Researcher: The binder covers a mostly helical patch on a hemerythrin-like domain-containing protein, where methionines and other nonpolar residues lie alongside lysines and an arginine. It is a 63-residue minibinder.

Target: MTMTESMTQASNEELIEHILTRYHDTHREQLPELIQLSERVERVHGGHTDCPAGLSAHLTQMADELENHMAKEEKILFPMITRGMIAMAGGPVSVMRHEHDDHGAALEELERLTNGLTLPEGACGSWQRLYQGLSAFRDDLKAHIQTENELLFSRIDGRC

Starting binder: SETRRRLEAVQAEMRGLLARLFSPHYHKTEADRQADERRHIRLIPIAHVLAQRLEREERAARQ

In silico complex, binder last:
Amino acid sequence: MTMTESMTQASNEELIEHILTRYHDTHREQLPELIQLSERVERVHGGHTDCPAGLSAHLTQMADELENHMAKEEKILFPMITRGMIAMAGGPVSVMRHEHDDHGAALEELERLTNGLTLPEGACGSWQRLYQGLSAFRDDLKAHIQTENELLFSRIDGRC
Amino acid sequence: SETRRRLEAVQAEMRGLLARLFSPHYHKTEADRQADERRHIRLIPIAHVLAQRLEREERAARQ
């Protein structure tokens, strides 16, 4: 049984615990290091044609917005869901779905700034670690959004 | 019933709090947002208890 198949049949509480540990906690660990690495790459390689200029500012903005988003889920929405307050959760879910669209757009900008996470030939170790970490963060955030939209929020508002 | 009326009042207050908490830029200060947040969090168990009490009362009335 795949993790997705198992989570399809999980209780709301089990699914929420999975989201918190697999995605929310993970993003909080990922982003500070990625911001520091991006600052270093921009500082050291600012003259390079392929320098991802503006990346650290963009990641800082994403981190701020994602933390605000996750806090609303953790402090307000998820407790409502686990207490069975489904009828009242529709408005909050609609807002969270909209913010997920914003996160998707931010990932598109991330890819634009990094030329699709394409390392320049001869890129240094810090540059390599940065793009490897950004790839993992992107994949995790996409899976995070999909899990919430398709597995958890669908139970609240009946949308896919 | 009295339980239903109390539950409906709590739920109406919670809906107002949610509308504010999930509206971008509604709150002028973080302290005002945190006050709404704390109030909503306090109301969750109250609404839960009232809902359970109402269900018990309605079940008893059907028997």
């Amino acid at each position: 049984m795949t993790m997705t198949e198992s989570m399809t049949q999980a209780s709301n509480e089990e699914l929420i615990e999975h989201i918190l540990t697999r995605y929310h906690d993970t993003h909080r660990e990922q982003l500070p290091e990625l911001i520091q690495l991006s600052e270093r790459v921009e500082r050291v390689h600012g003259g390079h044609t392929d320098c991802p200029a503006g990346l650290s500012a963009h990641l800082t903005q994403m981190a701020d917005e994602l933390e605000n988003h996750m806090a609303k889920e953790e402090k307000i929405l998820f407790p409502m869901i686990t207490r069975g307050m489904i009828a009242m959760a529709g408005g909050p879910v609609s807002v969270m779905r909209h913010e997920h669209d914003d996160h998707g757009a931010a990932l598109e900008e991330l890819e634009r700034l990094t030329n699709g996470l394409t390392l320049p030939e001869g890129a240094c170790g810090s540059w390599q670690r940065l793009y490897q970490g950004l790839s993992a963060f992107r994949d995790d955030l996409k899976a995070h959004i999909q899990t919430e939209n398709e597995l958890l929020f669908s139970r609240i508002d009946g949308r896919c | 019933s009295e339980t239903r009326r109390r539950l409906e009042a709590v739920q109406a207050e919670m809906r107002g709090l949610l509308a504010r908490l999930f509206s971008p830029h509604y709150h002028k200060t973080e302290a005002d947002r945190q006050a709404d947040e704390r109030r909503h969090i306090r109301l969750i168990p109250i609404a839960h208890v009232l809902a359970q009490r109402l269900e018990r009362e309605e079940r008893a009335a059907r028997q």

How do they meet?

Modeller: The structures and binding effects here are all predictions, not measurements. Binder helix 1 lies against the target's K72, I76, M80, M85, M88, P92, V95 and M96, while helix 2 meets K75, M80, R83 and M85. Each variant is compared with its parent, the best design so far.

Researcher: Is the variant with L18K, L21F and F22W a stronger binder?

Modeller: No, it's predicted to be far weaker. In the parent, these helix 1 residues cover nonpolar target side chains, including I76, M80 and P92. The variant has no reliable placement. Burying a lysine's charge could be costly, but the mutations aren't separated here.

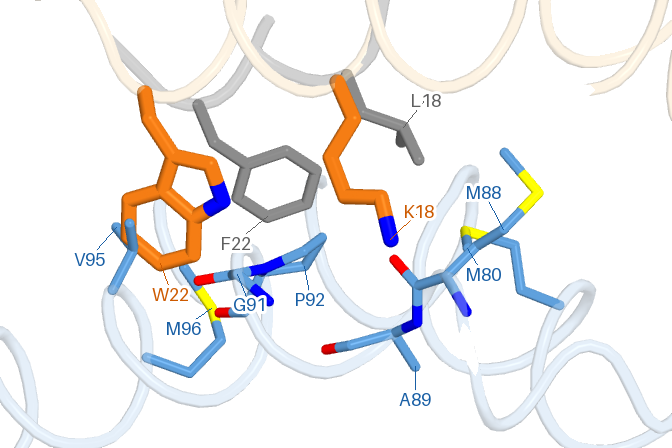
F22W and L18K overlaid on the parent's pose near target M80, M88, P92 and M96, with old side chains gray, new ones orange and target residues blue. In every panel, a dashed line is a polar contact in that particular model; some don't hold up in repeat predictions, and the text doesn't count them.

Researcher: What do M14R, E37R and P45S do to binding?

Modeller: They greatly weaken predicted binding, leaving the pose uncertain. Binder M14 originally touches target M85 and M88, E37 meets target K75, and P45 grazes target R83. Arginines may suit neither the methionines nor the positive lysine.

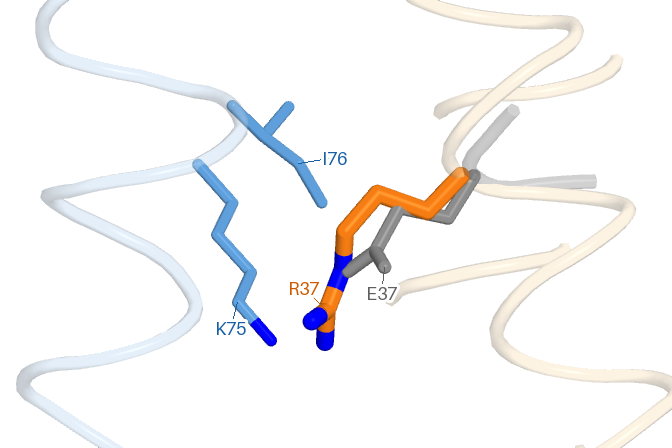
E37R overlaid on the parent's pose, beside target K75 and I76.

Researcher: Would E37S alone tighten or loosen the grip on the target?

Modeller: Loosen it sharply, by prediction. The helix 2 glutamate rests against target K75, whereas serine keeps no steady contact. It probably lacks the reach and charge to engage that lysine.

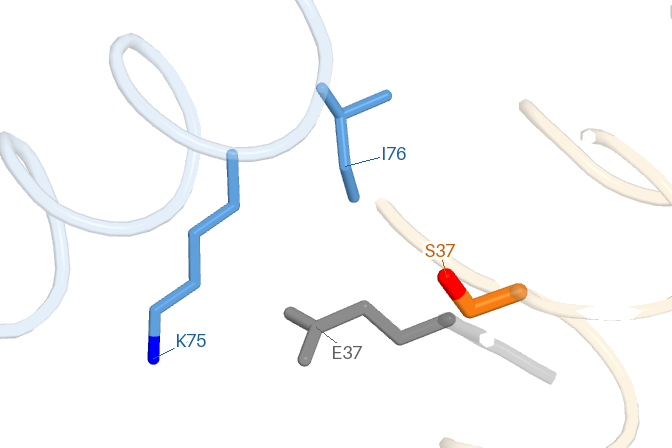
E37S beside target K75 and I76.

Researcher: What does E37G do to the binder's affinity?

Modeller: It lowers the computed affinity steeply. The contact with target K75 disappears again. Glycine can also destabilize a helix, though the serine result suggests that losing glutamate is enough.

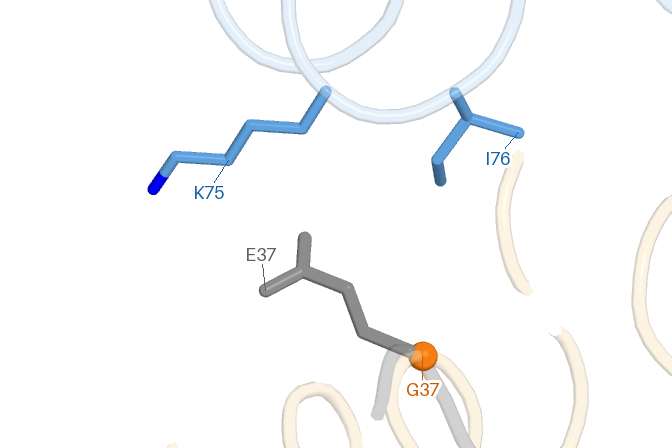
E37G with target K75 and I76.

Researcher: Is the variant with only F22W a stronger binder?

Modeller: No, it's modelled as weaker. Tryptophan touches the same target residues as phenylalanine: K72, I76, P92, V95 and M96. However, binder L21 loses target I76, even as binder E37 gains a salt bridge to K75. The larger ring may disturb the neighbouring packing.

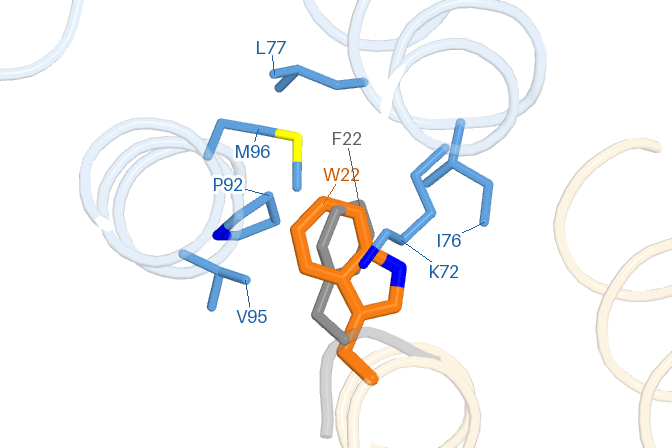
F22W among target K72, I76, P92, V95 and M96.

Researcher: What does F22V do to binding?

Modeller: It weakens predicted binding severely, and no dependable pose emerges. Valine is nonpolar but probably too short to span the target surface from I76 to M96. Together with tryptophan, it suggests that this site is particular about size and shape.

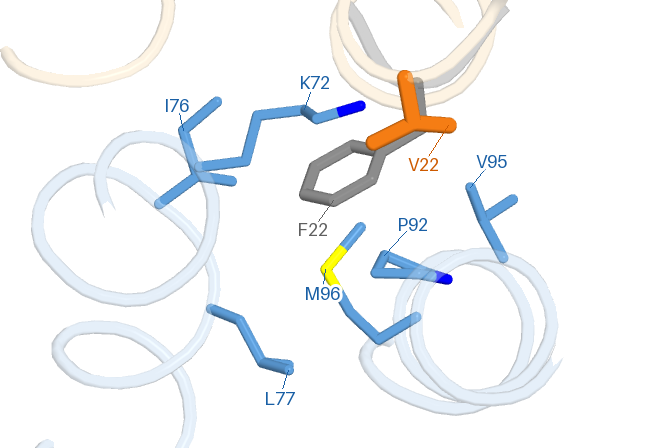
F22V among target K72, I76, P92, V95 and M96.

Researcher: Would L18F tighten or loosen the grip?

Modeller: It's expected to loosen it greatly. Binder L18 nestles against target M80, M88 and P92. A rigid ring may not fit there, although the variant's placement is too uncertain to show a clash.

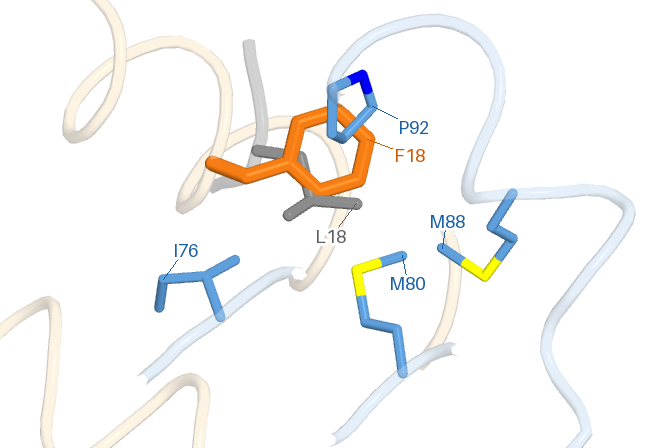
L18F near target I76, M80, M88 and P92.

Researcher: What does P45N do to affinity?

Modeller: It raises the predicted affinity. Proline in helix 2 only grazes target R83, while asparagine hydrogen-bonds to it. Binder E37 and H40 also gain contact with target I76, with H40 hydrogen-bonding to its backbone. The amide oxygen suits arginine's donors, and removing proline may let the helix settle differently. This variant becomes the parent.

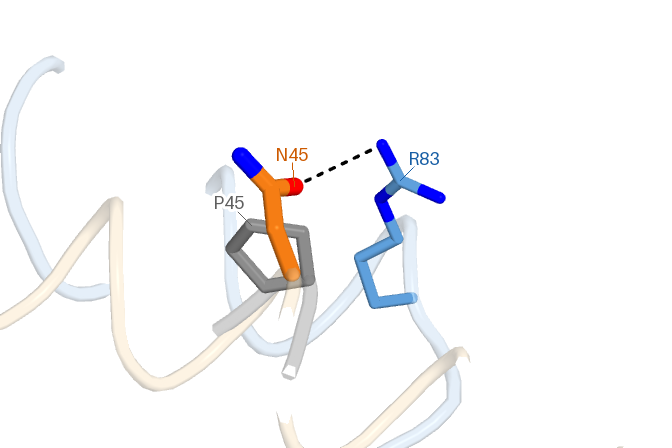
P45N beside target R83.

Researcher: Does adding R15Q, L21Q and F22Q make a stronger binder?

Modeller: No, a far weaker one in the prediction, with no trustworthy pose. In the parent, R15 lies on target M88, while L21 and F22 share target I76. Polar glutamines probably replace the leucine and ring poorly, though no single mutation can be blamed.

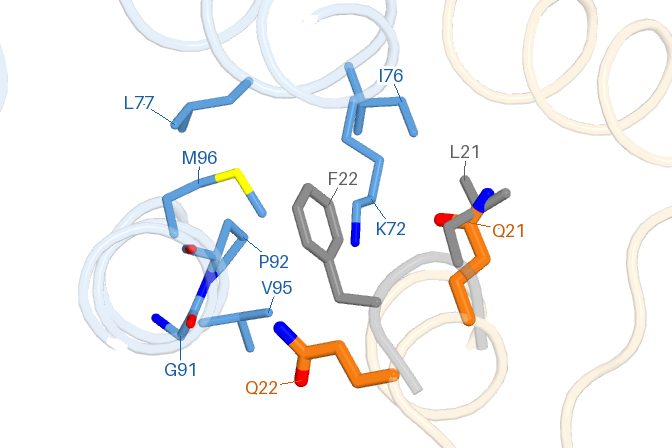
F22Q and L21Q overlaid on the parent's pose, near target K72, I76, P92 and M96.

Researcher: What does R15N do to binding?

Modeller: Nothing notable; modelled binding holds steady. Asparagine only brushes target M88, where arginine packs, and binder E37 loses its contact with target I76. Neither contact seems essential here. The parent stays, keeping R15.

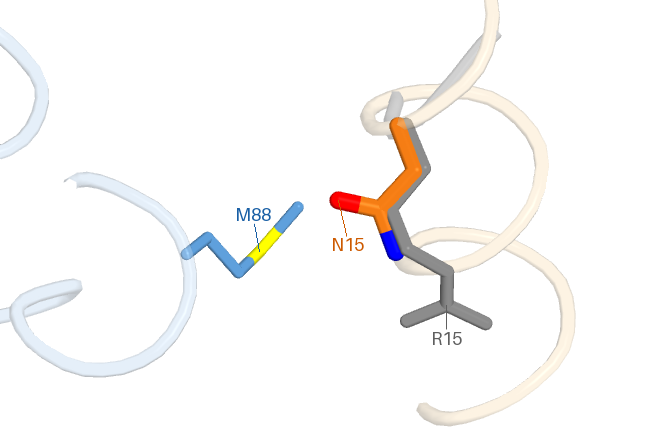
R15N beside target M88.

Researcher: Would F22V, H40Y and I44F tighten or loosen the grip?

Modeller: Loosen it greatly, according to the prediction. Binder H40 normally meets target I76 and M80, and I44 sits against target P79, M80, R83 and M85. The variant can't be placed reliably. Larger rings might crowd helix 2's contacts, but F22V alone could account for the loss.

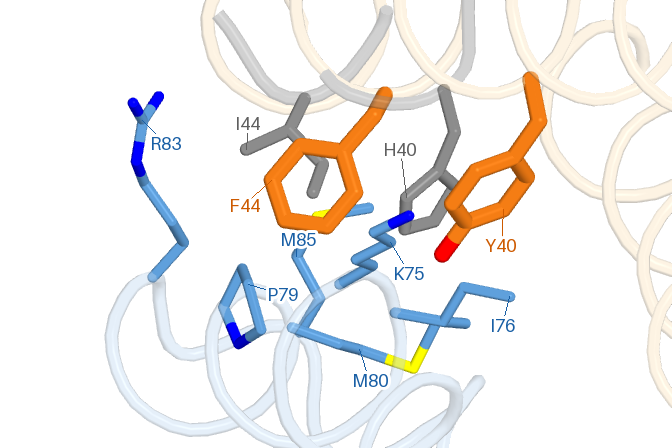
I44F and H40Y near target I76, P79, M80, R83 and M85.

Researcher: What do R15Q, I41V and I44L do to affinity?

Modeller: They raise the computed affinity, and all three pass into the new parent. Binder Q15 only skims target M88, and V41 brushes target K75 where I41 rests on P79. Binder L44 keeps isoleucine's partners. Meanwhile, binder H40 loses its backbone hydrogen bond, and binder R33 approaches the similarly charged target K75. These contacts don't explain the gain. Leucine's greater helix preference might help, but its effect isn't isolated.

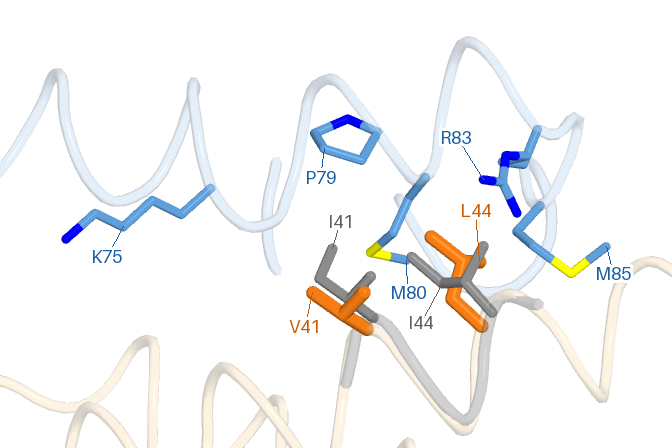
I44L and I41V near target K75, P79, M80, R83 and M85.

Researcher: Is the M14L, F22Q and N45Q variant a stronger binder?

Modeller: No, it's predicted to be much weaker, with its position on the target unresolved. The mutations alter the binder's contact point for target M88, its central ring and its hydrogen-bond partner for target R83. Losing F22 is a plausible cause, given the other results there.

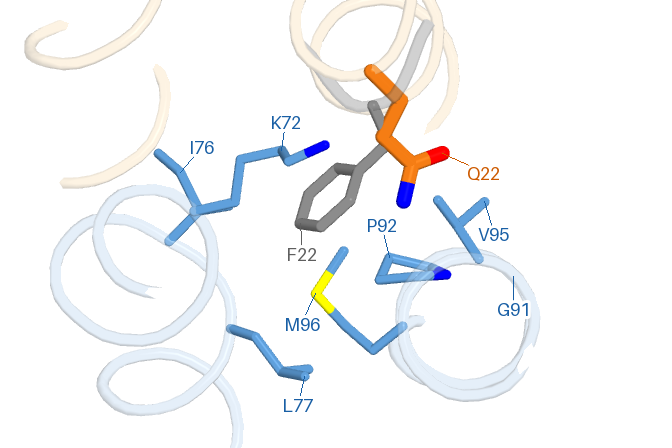
F22Q overlaid on the parent's pose, among target K72, I76, P92, V95 and M96.

Researcher: What do L18Y, F22M and N45F do to binding?

Modeller: They weaken it markedly in the model, and no convincing pose remains. Binder L18 and F22 flank target P92 in the parent. Tyrosine may be too bulky there and methionine too flexible, while phenylalanine can't reproduce N45's side-chain hydrogen bond to target R83. Their separate effects are unknown.

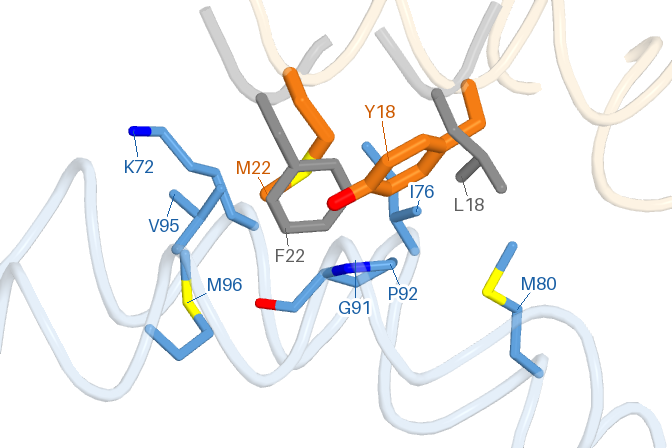
F22M and L18Y near target I76, M80, P92, V95 and M96.

Researcher: Would E37Q, N45W and H48E tighten or loosen the grip?

Modeller: The predicted grip is far looser. The parent's E37 forms a salt bridge with target K75, which neutral glutamine hardly touches. Binder W45 has no lasting contact to replace the bond to target R83, and binder L44 loses target M80. Binder E48 does form a salt bridge with R83, where histidine simply packs, but that apparently can't compensate.

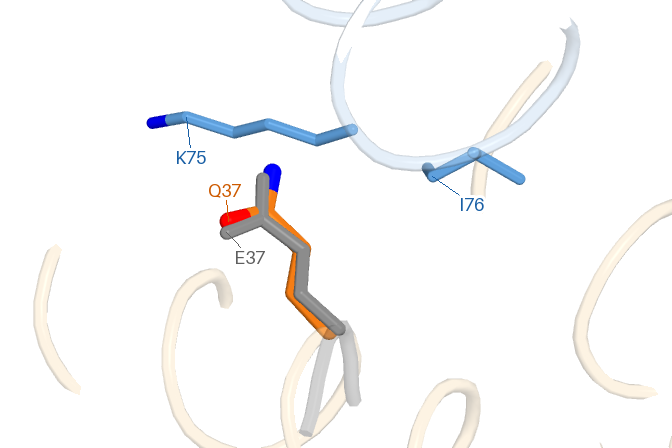
E37Q beside target K75 and I76.

Researcher: What do L21W, V41Y and L44I do to affinity?

Modeller: They lower the expected affinity greatly. Yet binder W21 adds target K72 to its I76 contact, Y41 lies on target P79 instead of grazing K75, and I44 keeps leucine's partners. Binder H40 even regains its backbone hydrogen bond. The contacts leave this loss unexplained; touching more of the target needn't mean fitting better.

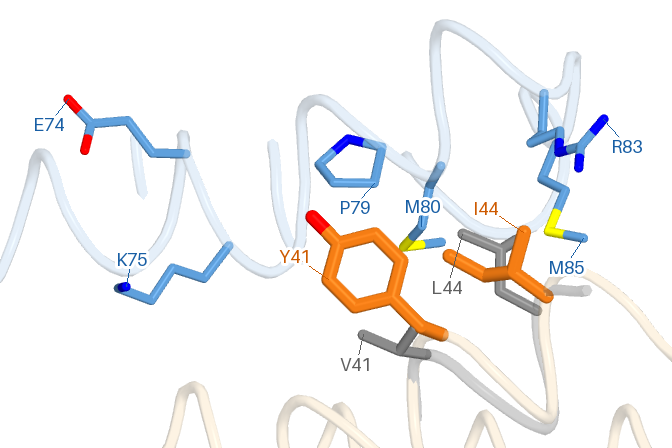
L44I and V41Y near target K75, P79, M80, R83 and M85.

Researcher: Which design is best overall?

Modeller: The one carrying R15Q, I41V, I44L and P45N. It is predicted to bind far better than the starting design, with a confidently modelled interface.

Final binder: SETRRRLEAVQAEMQGLLARLFSPHYHKTEADRQADERRHVRLLNIAHVLAQRLEREERAARQ

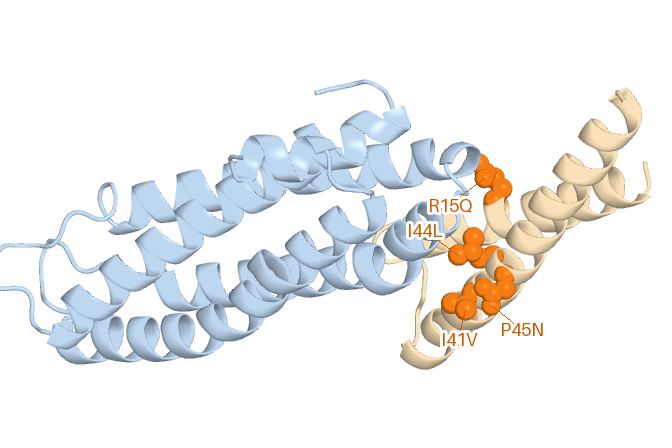
The whole final complex, with the target pale blue, the binder pale orange and side chains that differ from the start as orange spheres.

Researcher: So what does this target want from a binder?

Modeller: The predictions favor closely fitted nonpolar side chains, with polar partners for the target's positive residues. On helix 1, that means leucine at 18 against target M80, M88 and P92, and phenylalanine at 22 across target I76, P92, V95 and M96. Binder M14 and L21 extend that packing, though neither is varied alone, and position 15 tolerates an amide.

On helix 2, they favor glutamate at 37 for target K75 and asparagine at 45 for target R83. Binder H40 and L44 cover the surface between, with L44 favored only as part of the set with V41 and Q15. They argue against an aromatic ring at 18, a larger or smaller side chain at 22, and a short, uncharged one at 37. Combinations that put polar groups or extra bulk on the nonpolar face also fare poorly.